The target was KRAB-A domain-containing protein 2-like from Polyphaga, possibly a single domain of it.

Target sequence: MEKEEPLSDMKNRFNNRLTELVSVKSQNSQIFTKTAYMEMIKKVKNSKSKQTNKTPSDYQRLRRFDVMTIREVEKLIVPVKEDNVIKYYVHTEEIFDTLRDLHITIGHGGRNRMEKEVHSKFKNITREMIVIYLNLCMTCQKKH

Starting minibinder sequence: NEEEELLQRVGKAVYERADEDPEISAIFDQLSEEEFAELMEAFVAFLREEEEAGRLDDALLRFVAGEEDEEALRRLYAFFKRWLRRYRAQ

All structures and all effects on binding were computed predictions, not measurements.

## Step 1: Positions 29 and 30

Mutating binder aspartate 29 to asparagine and glutamine 30 to histidine, both in helix 2, was predicted to be tolerated. The salt bridge to target Arg63 became a neutral hydrogen bond, which may have been an adequate substitute, while His30 only grazed target Asn28. The starting sequence remained the working design.

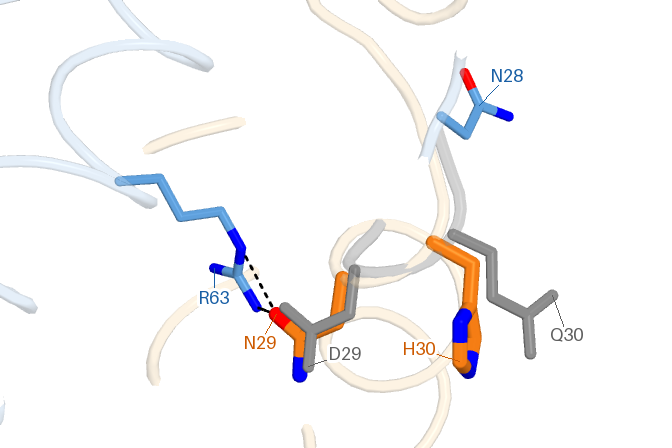
Aspartate 29 to asparagine and glutamine 30 to histidine near target Asn28 and Arg63, with old side chains gray, new ones orange and target residues blue. Dashes in these pictures mark polar contacts in a single prediction; the text follows the consensus of the predictions, so the two can differ.

## Step 2: Positions 15 and 25

With binder tyrosine 15 changed to glutamate and serine 25 to glycine, predicted affinity decreased. Tyr15 in helix 1 had packed against target Tyr59 and Arg63, and Ser25 in helix 2 had hydrogen-bonded to Arg63. The variant could not be placed reliably, possibly because it lacked the aromatic ring or because glycine loosened the helix.

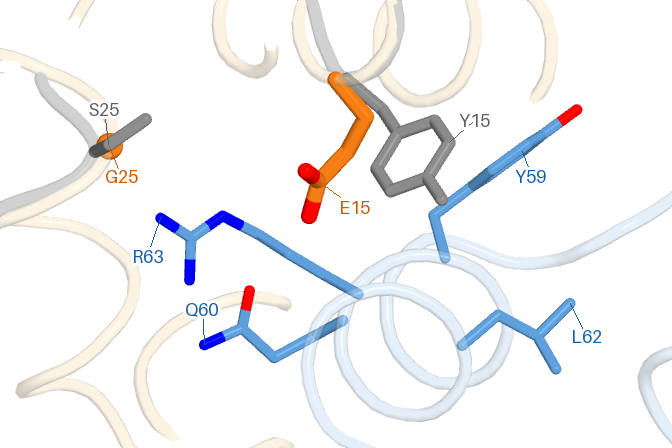
Tyrosine 15 to glutamate and serine 25 to glycine, overlaid on the earlier pose beside target Tyr59, Gln60, Leu62 and Arg63.

## Step 3: Positions 7 and 36

Binder leucine 7 to methionine with phenylalanine 36 to glutamate was predicted to be damaging. Leu7 in helix 1 and Phe36 in helix 3 had both rested on target Pro56, with Phe36 also reaching Gln60. No dependable binding mode emerged. A carboxylate against nonpolar proline was a plausible cause, though it was not tested alone.

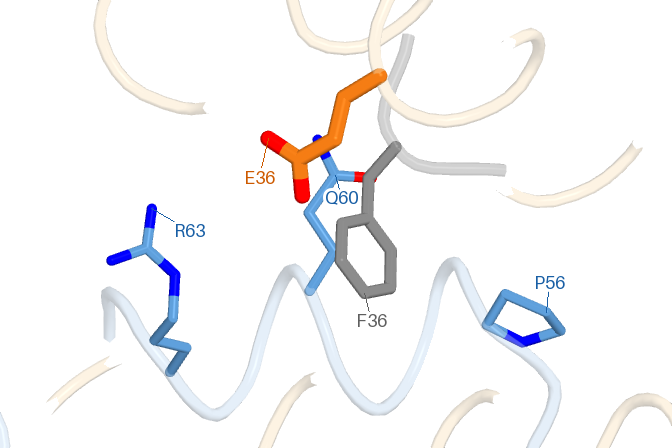
Phenylalanine 36 to glutamate beside target Pro56, Gln60 and Arg63.

## Step 4: Positions 32 and 40

Changing binder serine 32 to tyrosine and methionine 40 to phenylalanine left the score essentially level. From the loop after helix 2, Tyr32 hydrogen-bonded to the backbone of target Gln27, Asn28 and Ser29, while Phe40 kept the methionine's contact with target Pro56. Lost packing between binder Glu33 and target Arg61 may have offset the gains. Neither mutation was kept.

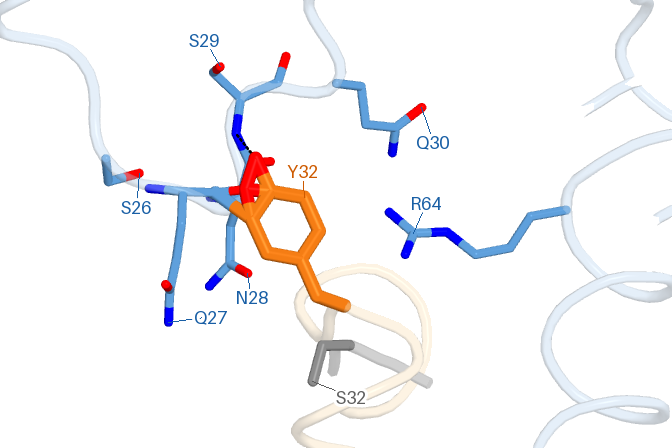
Serine 32 to tyrosine near target Ser26 through Gln30 and Arg64.

## Step 5: Position 26

Binder alanine 26 to isoleucine was predicted to be neutral. This helix 2 alanine had only brushed target Arg63, and isoleucine made no lasting contact, so the added bulk apparently had nothing to pack against. The working design was unchanged.

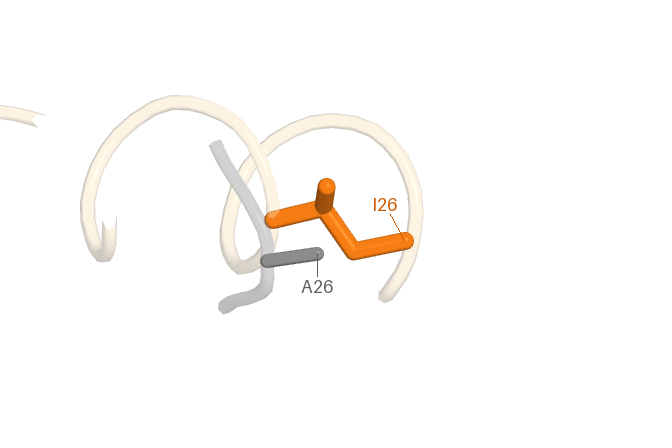
Alanine 26 to isoleucine, with no target residue near enough to show.

## Step 6: Positions 33 and 35

The variant carrying binder glutamate 33 to leucine and glutamate 35 to lysine, in helix 3, was inferior by the score. Glu33 had packed against target Ser57 and formed a salt bridge with Arg61, whereas Glu35 had no stable partner. The new pose was uncertain. Removing two acids and adding a base probably suited this arginine-rich surface poorly.

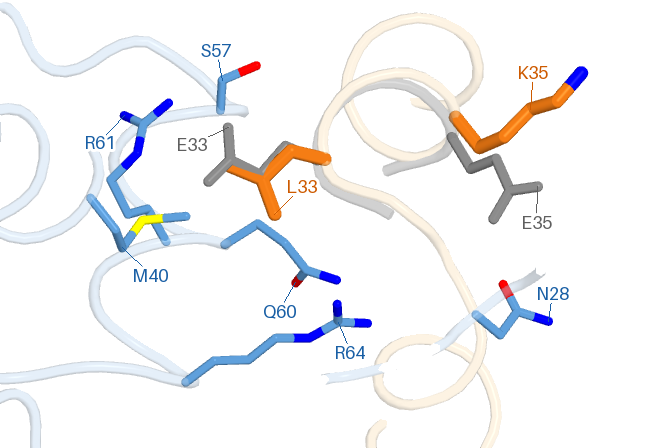
Glutamate 33 to leucine and glutamate 35 to lysine near target Ser57, Gln60, Arg61 and Arg64.

## Step 7: Position 28

Mutating binder phenylalanine 28 to leucine greatly increased predicted affinity. Like phenylalanine, this helix 2 leucine packed on target Arg63 and hydrogen-bonded through its backbone to Gln60. The one new contact lay elsewhere, between binder Tyr15 and target Leu62. The smaller hydrophobic side chain may have let the binder settle closer, although the contacts hardly explained so large a gain. This variant became the working design.

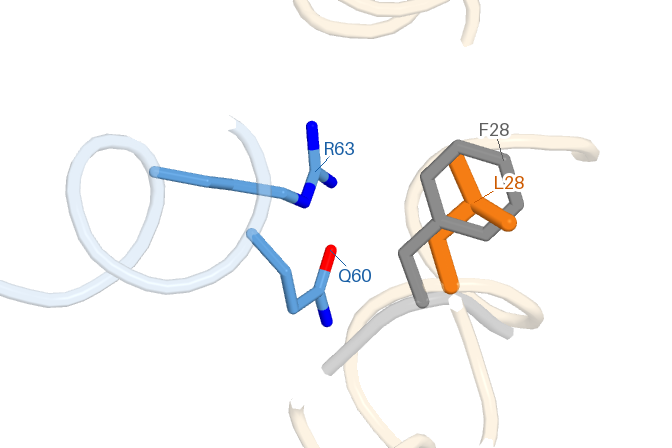
Phenylalanine 28 to leucine beside target Gln60 and Arg63.

## Step 8: Positions 8 and 36

Binder glutamine 8 to arginine with phenylalanine 36 to methionine was predicted to be damaging. Arg8 in helix 1 still lay against target Asn53, and Met36 against Pro56 and Gln60. However, binder Tyr15 lost target Leu62 and binder Glu33 lost target Ser57, suggesting a shifted fit. Both mutations were dropped.

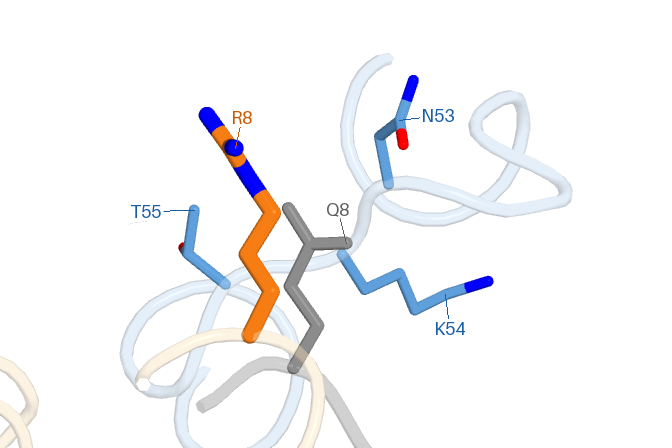
Glutamine 8 to arginine beside target Asn53, Lys54 and Thr55.

## Step 9: Positions 29 and 31

When binder aspartate 29 was changed to serine and leucine 31 to aspartate, predicted affinity decreased sharply. Ser29 gave up the salt bridge to target Arg63, and the Tyr15 contact with target Leu62 disappeared. In the binder loop, Asp31 kept the backbone hydrogen bond to target Gln60 and added one to Arg64. Serine may have been too short to engage Arg63, or removing leucine may have unsettled the loop.

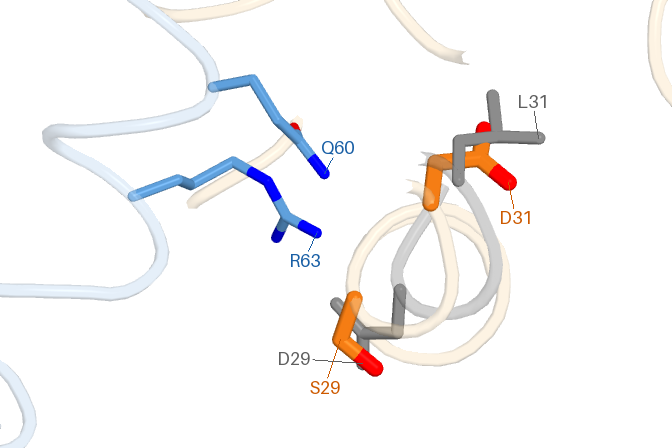
Aspartate 29 to serine and leucine 31 to aspartate near target Gln60 and Arg63.

## Step 10: Position 36

On its own, binder phenylalanine 36 to methionine was inferior by the score. Methionine still touched target Pro56 and Gln60, but the same two contacts vanished as in step 8, so this mutation was sufficient to cause those losses. A flexible chain probably braced the interface less well than a rigid ring.

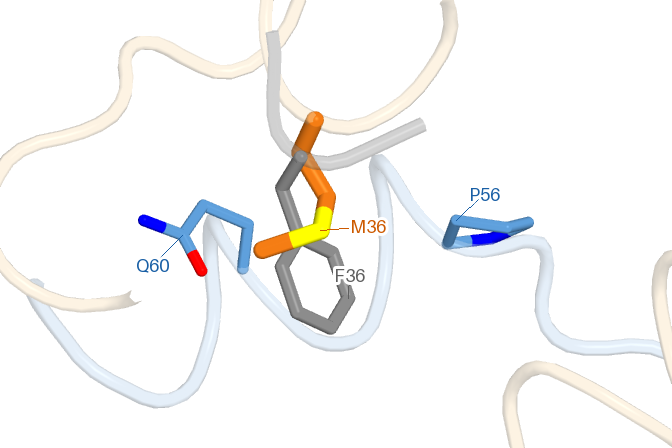
Phenylalanine 36 to methionine against target Pro56 and Gln60.

## Step 11: Positions 36 and 37

Predicted affinity decreased with binder phenylalanine 36 to tyrosine and alanine 37 to phenylalanine. Tyr36 preserved packing on target Pro56 and Gln60, and Phe37 added packing on Pro56, which alanine had only skimmed. These contacts did not explain the decline, though a poorly accommodated hydroxyl or crowding was possible. Phe36 and Ala37 stayed in the working design.

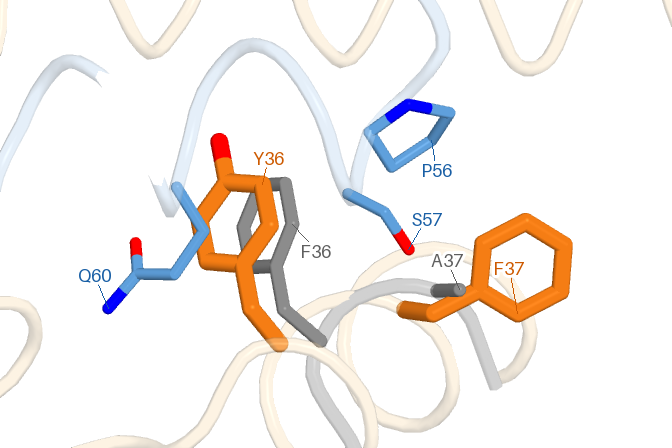
Phenylalanine 36 to tyrosine and alanine 37 to phenylalanine beside target Pro56, Ser57 and Gln60.

## Step 12: Positions 28 and 33

Binder leucine 28 to serine together with glutamate 33 to serine was predicted to be severely damaging. The pair removed the side chain that packed on target Arg63 and the charge that paired with Arg61, and no reliable pose was found. Serine was probably too small for either role, but the two effects could not be separated.

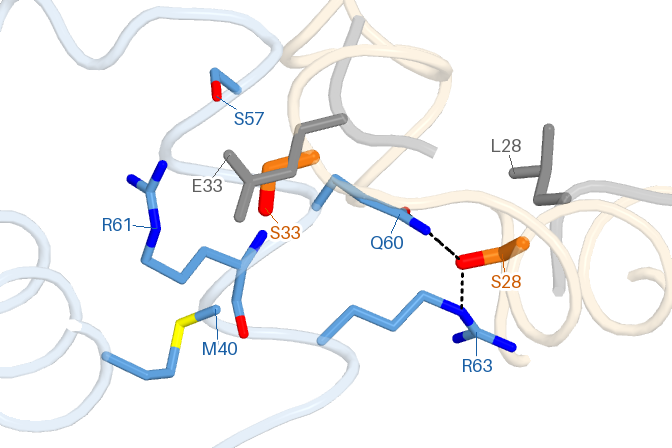
Leucine 28 to serine and glutamate 33 to serine near target Ser57, Gln60, Arg61 and Arg63.

## Step 13: Positions 8 and 50

The combination of binder glutamine 8 to asparagine and glutamate 50 to glutamine was superior by the score. The shorter amide at position 8 traded target Asn53 for Lys54, perhaps fitting that loop better. Position 50 in helix 3 had no persistent target contact before or after, although an indirect contribution remained possible. Both mutations entered the working design.

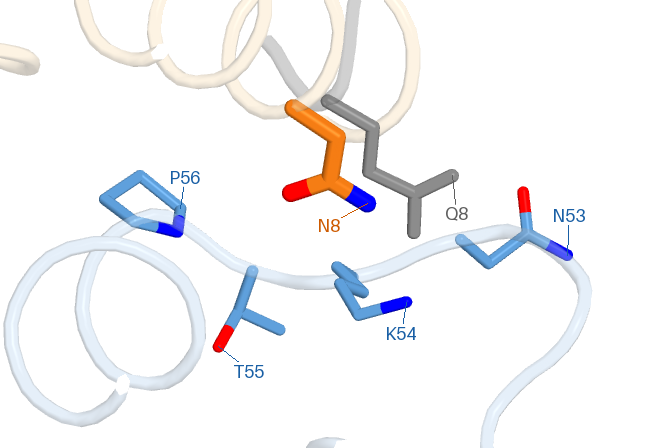
Glutamine 8 to asparagine beside target Asn53 through Pro56.

## Step 14: Position 8

Changing binder asparagine 8 to lysine decreased predicted affinity. Lysine left target Lys54 for Asn53 and Thr55, and binder Tyr15 again lost target Leu62. A long, positive side chain probably sat poorly beside a loop that already carried a lysine. Asn8 was retained.

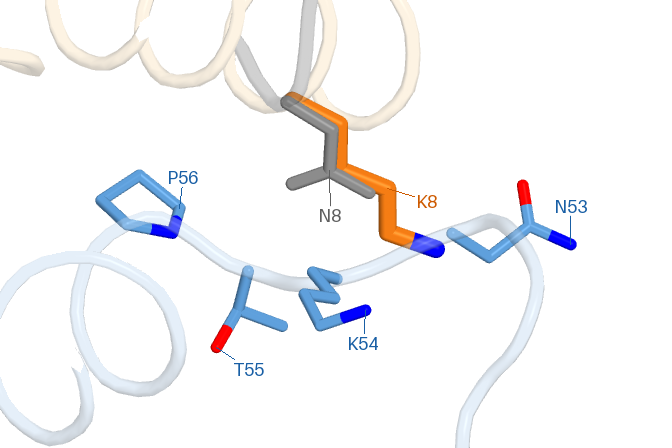
Asparagine 8 to lysine beside target Asn53 through Pro56.

## Step 15: Positions 11 and 18

Binder glycine 11 to alanine with alanine 18 to arginine, both in helix 1, was predicted to be advantageous. Glycine had scarcely reached target Tyr59, whereas the new methyl group packed on both Pro56 and Tyr59. Position 18 stayed marginal to target Arg63, which lost its bonds to binder Asp19 and Ser25, while the binder Asp29 backbone gained a hydrogen bond to target Arg64. Filling a small gap and stiffening the helix with Ala11 was a likely, unproven explanation. Both mutations were carried forward.

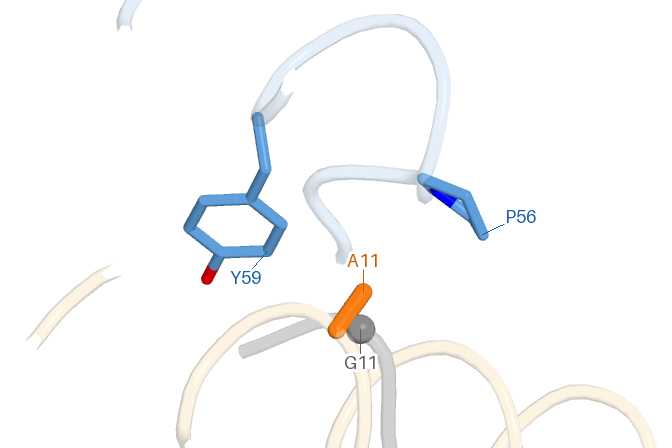
Glycine 11 to alanine against target Pro56 and Tyr59.

## Step 16: Positions 11 and 37

With binder alanine 11 changed to phenylalanine and alanine 37 to valine, the design was far inferior by the score. Both new side chains packed on target Pro56, and Phe11 also on Tyr59. However, binder Leu7 and Phe36 lost Pro56, and binder Asn8 lost target Lys54. The added bulk seemed to displace established contacts, and the pair was discarded.

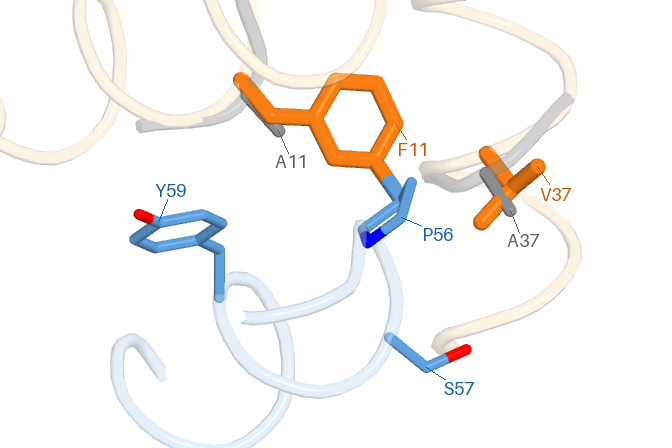
Alanine 11 to phenylalanine and alanine 37 to valine near target Pro56, Ser57 and Tyr59.

## Final design and target preferences

The best design came from step 15. It carried Asn8, Ala11, Arg18, Leu28 and Gln50, had a confidently modelled interface, and was far superior to the start by the score.

Final sequence: NEEEELLNRVAKAVYERRDEDPEISAILDQLSEEEFAELMEAFVAFLREQEEAGRLDDALLRFVAGEEDEEALRRLYAFFKRWLRRYRAQ

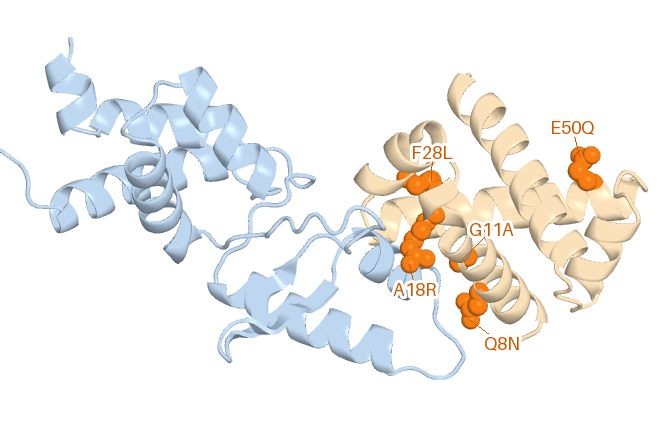
The final complex, with the target pale blue, the binder pale orange and side chains that differ from the start as orange spheres.

The predictions favored closely fitted nonpolar packing around target Pro56, supplied by binder Leu7, Ala11, Phe36 and Met40. Phenylalanine was preferred at 36 and alanine at 11 and 37, although only methionine at 36 was tested alone. Binder Lys12 and Tyr15 covered target Tyr59, with the Tyr15 ring also reaching Leu62 and Arg63. A medium-sized aliphatic leucine at binder position 28, against target Arg63, gave the largest predicted gain.

Around this core, the predictions favored binder Glu33 opposite target Arg61, aspartate or possibly asparagine at 29 opposite Arg63, and a short, neutral amide at 8. The backbone of binder residues 28, 29 and 31 provided hydrogen bonds to target Gln60 and Arg64. The predictions disfavored a positive charge at binder position 8 and, judging from paired mutations, extra bulk at 11 and 37, small or acidic replacements for Tyr15, Leu28, Leu31 and Phe36, and loss of the acid at 33.